Mutating a minibinder against a bacterial DUF4406 protein

The site on this bacterial DUF4406 domain-containing protein posed a mixed chemical problem. Greasy side chains from helices and strands lay among polar and charged ones, so a binder had to cover the grease without stranding groups that needed water or a partner. All structures and binding effects here were inferred by computation, not observed.

Target sequence: MRVLDKLVYICHQYGGEDENKKRVTNLVKNLVQAYPNYCFLSPIHATGFFYHDISYERGMEHCLTLLDLCDEMWLFGNKSMSKGCMIEKDYCERYKIPVVDRGEYIE

Starting binder, 71 residues: MSEEEAFRRAIALLAAAIRTGSDDAADEFLREYERFQRRGGPDAGSVYMRNLMRVLARKYRRRIRERREAQ

Predicted starting complex, target first:
């Protein structure tokens, strides 16, 4: 029985910058309209408020814990793979979480 | 506490419950989850946040159930 078909993890560069948070906000707004049966988890919005309050490694542990609940991860962003996104992608490959490259979706 | 802060608190409790495997942490998350589901407004953003939290809780409960059945 499904309420929503998939839980999708949004992988996007952040670096503690408000501009990246704004980009993901707009991205998710478009995604929820385009994919009404999917649920999108933005780690930037879920965990980003303490980005400057804890170590990078602790922040990444939180993100990977949430990613482990997701059905797949979608990669966004036009810049080269950030360190965080590379860690998340490596995690997905190791634990067999499907990765979908949506880089051109925003463009 | 704002709805966004309540969502983030629930997320932190969920992450702690997953990482520790603690029954106490699971109970704390589920109590906060129920509180969150009862207090949101009717606007589209609040409905989306409650739906997202519901999906997260369902995935968590299924994961715990599957671990227990595999034992």
């Amino acid at each position: 029985m499904r309420v929503l078909d998939k839980l999708v993890y949004i992988c996007h560069q952040y670096g503690g910058e408000d501009e990246n948070k704004k980009r993901v906000t707009n991205l998710v707004k478009n995604l929820v309209q385009a994919y009404p049966n999917y649920c999108f988890l933005s780690p930037i919005h879920a965990t980003g408020f303490f980005y400057h309050d804890i170590s990078y490694e602790r922040g990444m542990e939180h993100c990977l814990t949430l990613l482990d609940l997701c059905d797949e991860m979608w990669l966004f962003g036009n810049k080269s793979m950030s360190k965080g996104c590379m860690i998340e992608k490596d995690y997905c490959e190791r634990y067999k979480i499907p990765v979908v490259d949506r880089g051109e979706y925003i463009e | 506490m704002s709805e966004e802060e309540a969502f983030r608190r629930a997320i932190a409790l969920l992450a702690a419950a997953i990482r520790t495997g603690s029954d106490d942490a699971a109970d704390e998350f589920l109590r906060e989850y129920e509180r969150f589901q009862r207090r949101g407004g009717p606007d589209a953003g609040s409905v989306y946040m409650r739906n997202l939290m519901r999906v997260l809780a369902r995935k968590y409960r299924r994961r715990i159930r599957e671990r227990r059945e595999a034992q």

The binder's first helix laid I11, L14 and I18 against the target's A46, T65, L66 and L69. Its third helix put Y48, L52 and V55 on the target's V32, C39 and L7, while its K59 and R63 paired with the target's D71 and D68. Each mutant was made from the best design so far, the baseline, initially this starting binder.

The first mutant combined L52E, L56W and K59E. Binder L52 had rested on target C39, L56 had grazed target L7, L41 and L69, and K59 had lain across target L7 and L69 to reach D71. I'd call the set a big loser for predicted binding. No reliable pose emerged. An acid facing D71, a charge on a greasy surface and a bulky tryptophan were all plausible culprits.

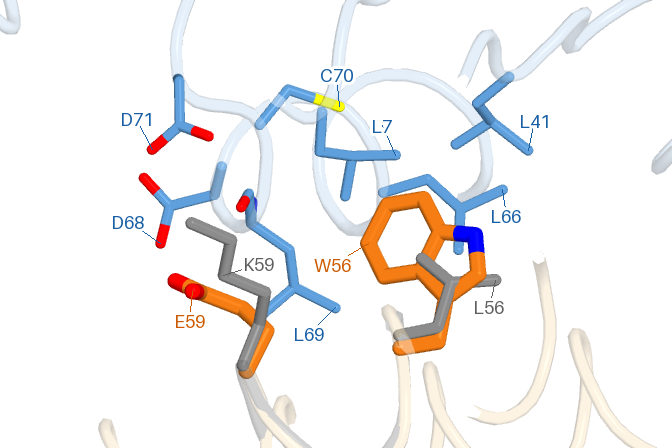
K59E and L56W overlaid on the earlier pose near target L7, L41, L69 and D71, with old side chains gray, new ones orange and target residues blue. In every panel, a dashed line is a polar contact in that particular model; the text goes by what most predictions agree on, which may be fewer bonds.

Next came R8K, I11V and K59S. Binder R8 had touched target F49, close to the like charge of K21; I11 had covered target A46 and L66; and K59 had bridged to target D71. These changes seemed to hurt predicted binding badly, and the model could not place the binder with confidence. Serine could not have kept the salt bridge and valine offered less surface, but no single mutation could be blamed.

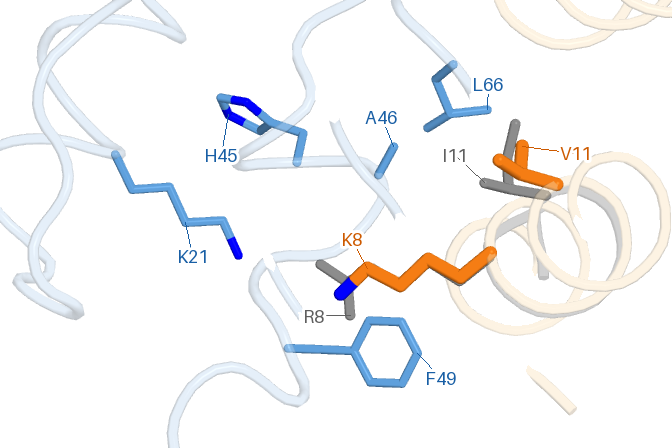
R8K and I11V overlaid on the earlier pose, with target K21, A46, F49 and L66.

Y60I replaced a binder tyrosine that only brushed target L69. With it included, the binder was predicted to fall far short of the baseline, with no dependable pose. So slight a contact did not explain that. Perhaps the ring supported the binder's own fold, or beta-branched isoleucine suited the helix poorly.

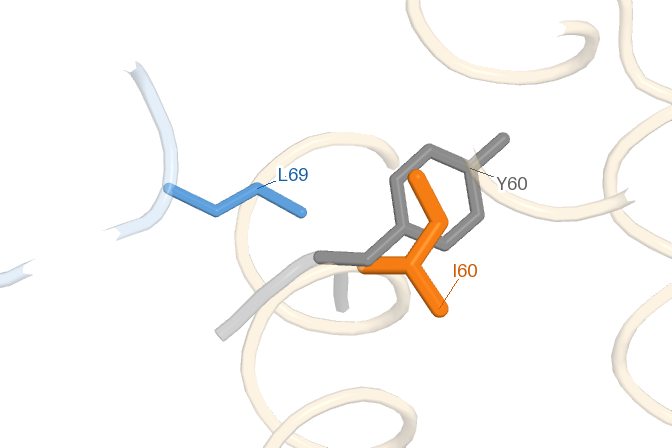
Y60I beside target L69.

R19Q changed a first-helix arginine that had made only glancing contact with target E61. The variant's predicted affinity rose above the baseline. Q19 lay against target T65 and hydrogen-bonded to it, and binder R63 gained a hydrogen bond to the backbone of target D68, though binder L52 slipped off C39. The shorter, neutral amide probably suited the threonine better than a long, mobile arginine. R19Q was carried forward.

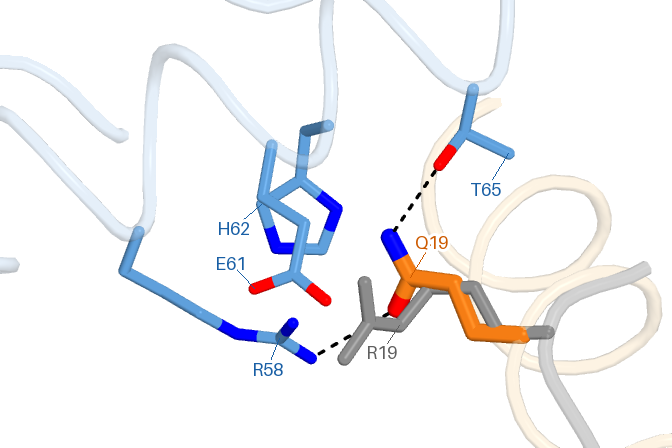
R19Q with target R58, E61, H62 and T65.

A15I enlarged a binder alanine that scarcely reached target H62 and T65. I'd call it a winner for predicted binding. The isoleucine nestled against target H62, T65 and L66, and binder L52 picked up target L41. It likely filled space that a methyl group had left open, burying more nonpolar surface. A15I joined R19Q in the baseline.

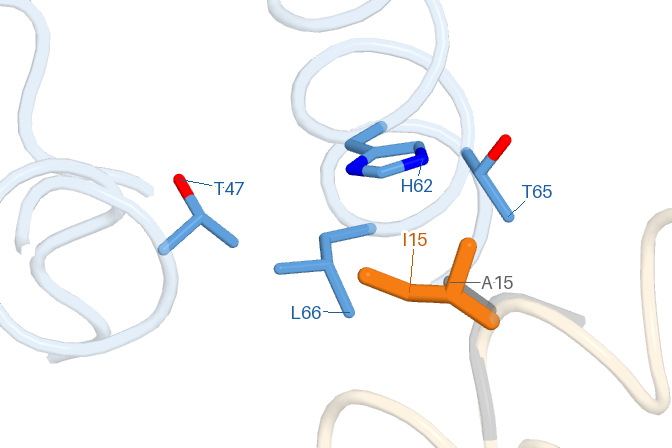
A15I with target T47, H62, T65 and L66.

Y60F removed the hydroxyl from the binder tyrosine at the edge of target L69. The change seemed to do nothing for modelled binding, so the baseline stood. Phenylalanine made the same faint contact. Set beside Y60I, this suggested that the ring mattered and the hydroxyl did not.

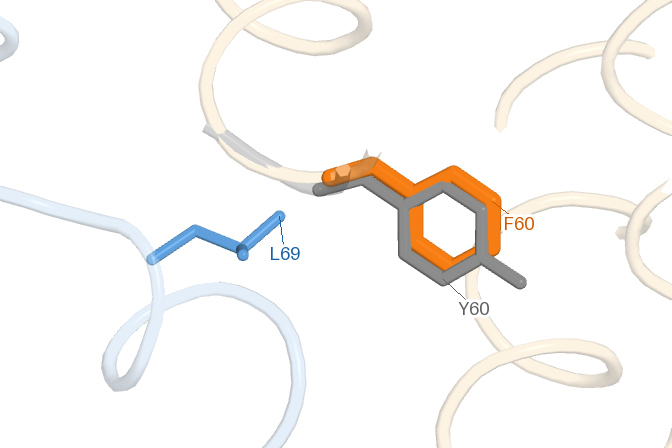
Y60F beside target L69.

V55L lengthened a binder valine that sat on target L7 and C39. With it, the binder was expected to track the baseline closely, and it was not kept. Leucine touched the same strand residues, so the extra carbon apparently found nothing useful to cover.

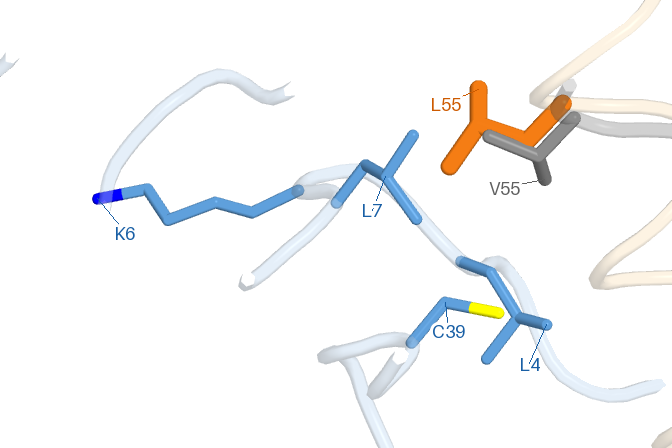
V55L with target L4, K6, L7 and C39.

L52M, R54V and V55F went in together. Binder L52 had covered target C39 and L41, V55 had covered target L7 and C39, and R54 had no lasting partner on the target. This variant's predicted affinity sank below the baseline. M52 kept the leucine's contacts, V54 stayed clear, and F55 spread onto target L4 and K6. Meanwhile binder L14 lost target L69, and Y48 moved from target V32 to V28. The larger ring may have nudged the helices out of place, though it was never tested alone.

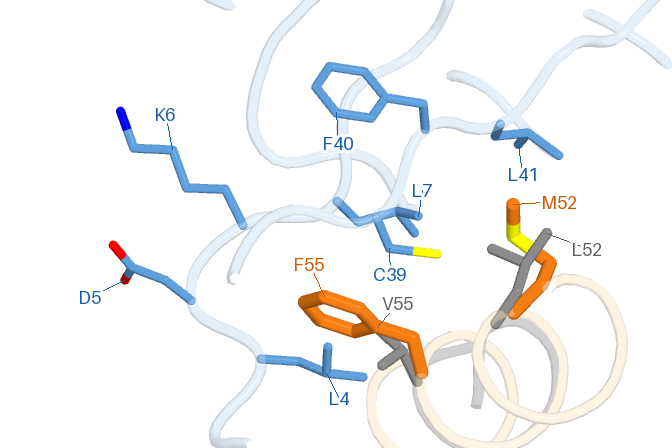
V55F and L52M with target L4, K6, L7, C39 and L41.

I15E put an acid where the binder's isoleucine had met target H62, T65 and L66. I'd call it a heavy loser for predicted binding. The pose shifted, E15 made no stable contact, and binder I11 came off target A46. Burying a carboxylate means stripping away its water, a cost this patch probably could not repay.

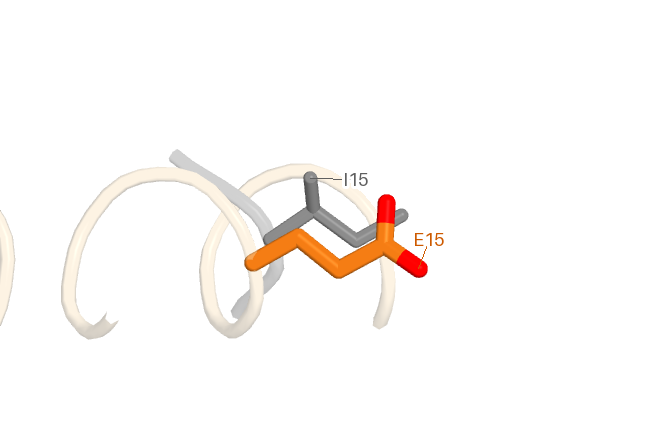
I15E with the old binder overlaid on the new pose and no target residue near enough to draw.

R8F swapped out the binder arginine that leaned on target F49. The change seemed to leave predicted binding where it was, and it was set aside. F8 also lay on F49. Binder Y48 gained target V28, but I11 lost target L66 and L14 lost target L69. An aromatic ring alone apparently offered no net advantage here.

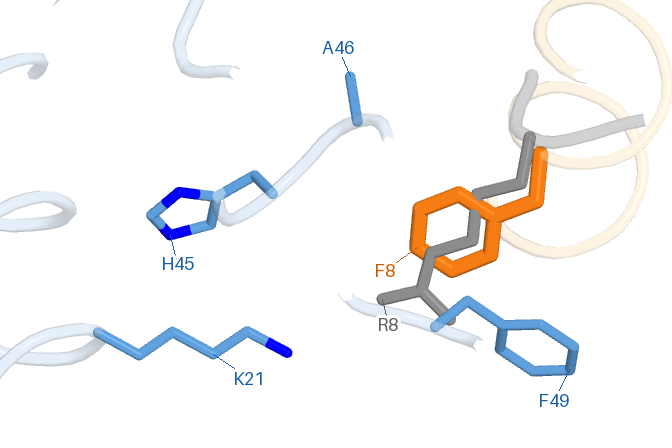
R8F with target K21, H45, A46 and F49.

K59Y replaced the binder lysine that crossed target L7 and L69 and paired with D71. As long as it was included, the binder was expected to underperform the baseline by a wide margin, and no convincing pose was found. Lysine probably did two jobs, with its carbon chain covering the leucines and its amine meeting the acid. Tyrosine lacked that charge and flexibility. This lone mutation also made the loss of K59 a strong suspect in the first two mutants.

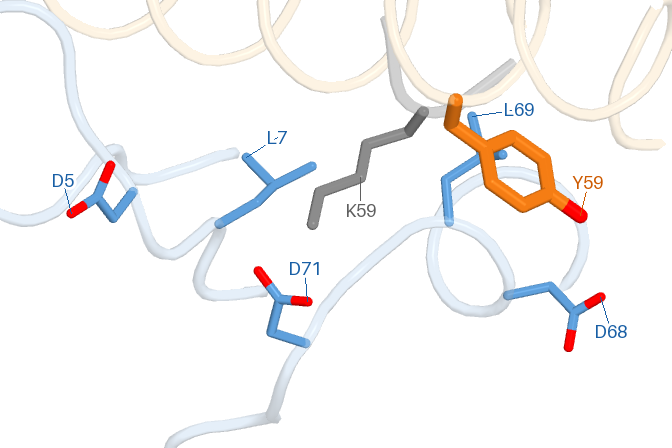
K59Y overlaid on the earlier pose, with target L7, D68, L69 and D71.

Another mutant joined I18V, Y60F and R67W. Binder I18 had rested on target T65 and L69, Y60 had skimmed L69, and R67 had held no steady contact. Its predicted affinity stayed level with the baseline, which was retained. V18 kept the isoleucine's partners, F60 still skimmed L69, and W67 did not engage. A slightly smaller branched side chain seemed adequate at position 18, at least in this combination.

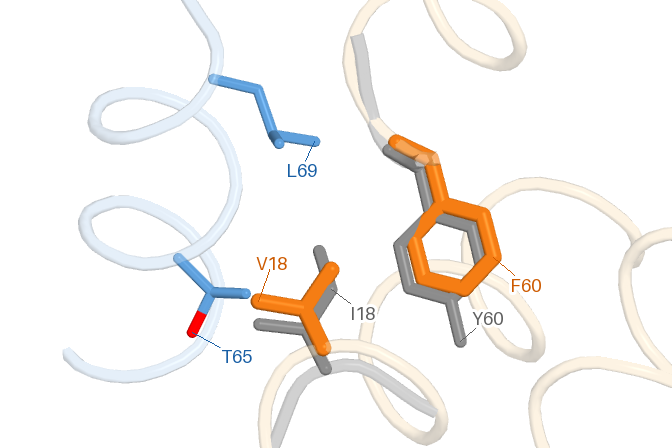
I18V and Y60F with target T65 and L69.

G45A added a methyl group to a third-helix glycine of the binder that had no regular contact with the target. I'd call it neutral for predicted binding, and it was dropped. The alanine found no partner either, and any benefit to the helix did not show.

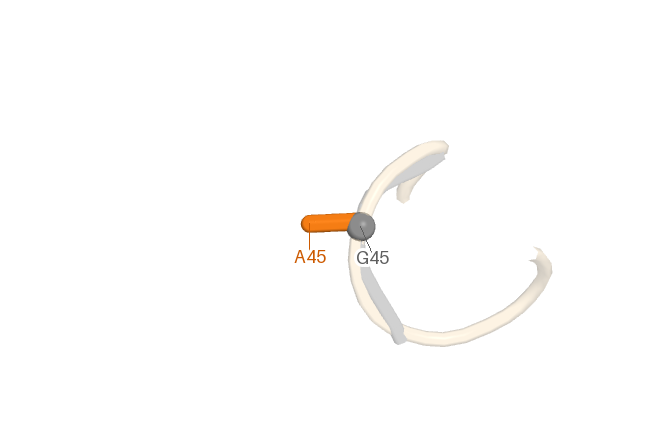
G45A, with no target residue near enough to draw.

R8H, Y60F and I64L were then combined. Binder R8 had touched target F49, Y60 had just reached target L69, and I64 had no persistent contact. Together they seemed to help predicted binding. H8 lay against target A46 and F49 and hydrogen-bonded to the backbone of target H45, while F60 and L64 made no new contacts. Binder Y48 gained target V28, and I11 lost target L66. Histidine, a compact ring that can also hydrogen-bond, was the likeliest contributor, since Y60F alone had been neutral, but neither R8H nor I64L was isolated. All three entered the baseline.

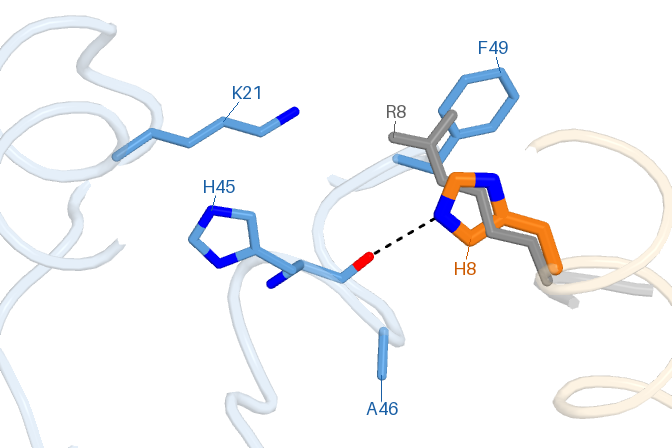
R8H with target K21, H45, A46 and F49.

N51D charged a binder asparagine that lightly touched target C39. With it included, the binder was predicted to stay close to the baseline, so it was not adopted. D51 formed a salt bridge with target R2 and contacted L4. An ion pair near the target's terminus may have gained little over leaving both charges in water.

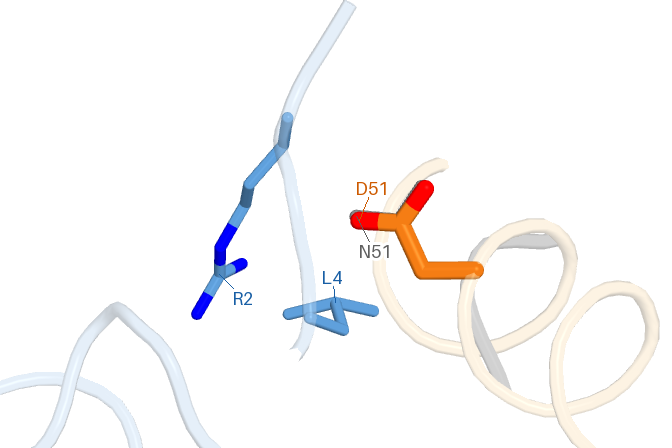
N51D with target R2 and L4.

I15T put a smaller, polar residue in place of the binder isoleucine on target H62, T65 and L66. The variant's modelled affinity dropped below the baseline. T15 hydrogen-bonded to H62 and still touched T65 and L66; binder I11 regained target L66, while Y48 lost target V28. The hydrogen bond apparently did not make up for the lost nonpolar bulk, in keeping with isoleucine also beating alanine and glutamate.

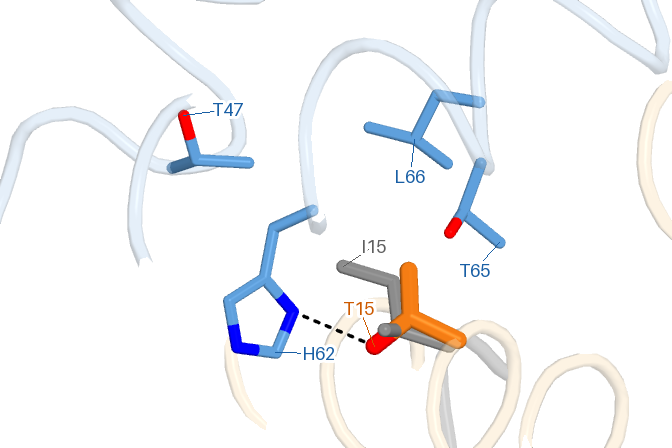
I15T with target T47, H62, T65 and L66.

L52V shortened the binder leucine covering target C39 and L41. I'd call it neutral for predicted binding, and the baseline was unchanged. V52 kept only C39, but binder L56 took over target L41, which may have compensated, and binder R63 hydrogen-bonded to the backbone of target D68.

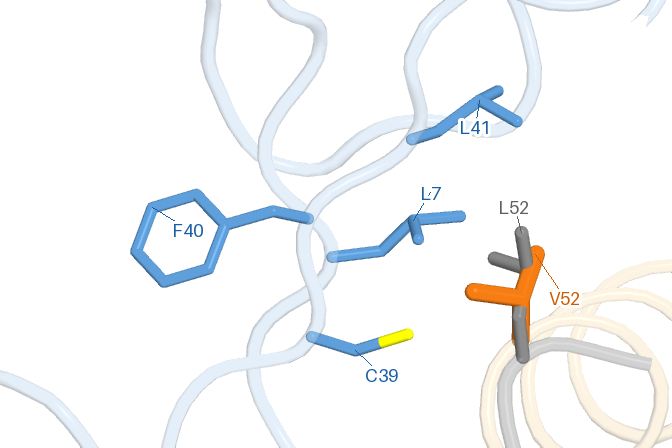
L52V with target L7, C39, F40 and L41.

The best design overall carried R8H, A15I, R19Q, Y60F and I64L. It had a confidently modelled interface and was predicted to bind far better than the start.

Final binder: MSEEEAFHRAIALLIAAIQTGSDDAADEFLREYERFQRRGGPDAGSVYMRNLMRVLARKFRRRLRERREAQ

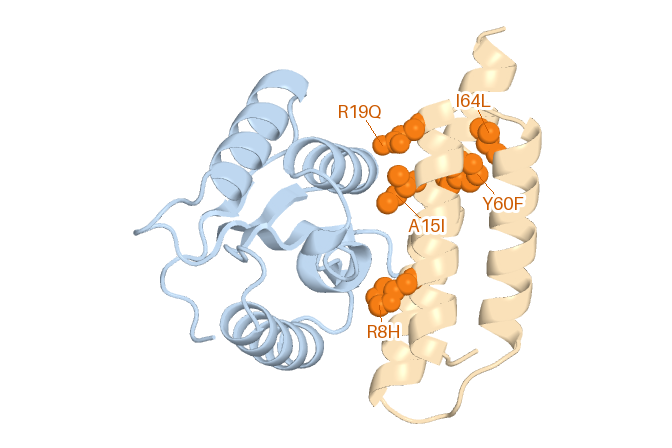
The final complex, with the target pale blue, the binder pale orange and side chains that differ from the start as orange spheres.

On the binder's first helix, the predictions favored isoleucine at 15 against target H62, T65 and L66, flanked by branched nonpolar residues at 11 and 18. Polar groups suited the ends of that row: glutamine at 19 for target T65 and, less certainly, histidine at 8 for the backbone of target H45.

On the third helix, they favored medium aliphatic residues at 52 and 55 over target C39, L41 and L7, lysine at 59 for target D71, and an aromatic ring at 60. Binder Y48, on target V28, V32 and the F40 backbone, R58, on the target L4 backbone, and R63, paired with target D68, also carried the interface but were never varied. The predictions argued against replacing K59, putting a polar or acidic residue at 15, or using isoleucine at 60, and more tentatively against a bulky ring at 55.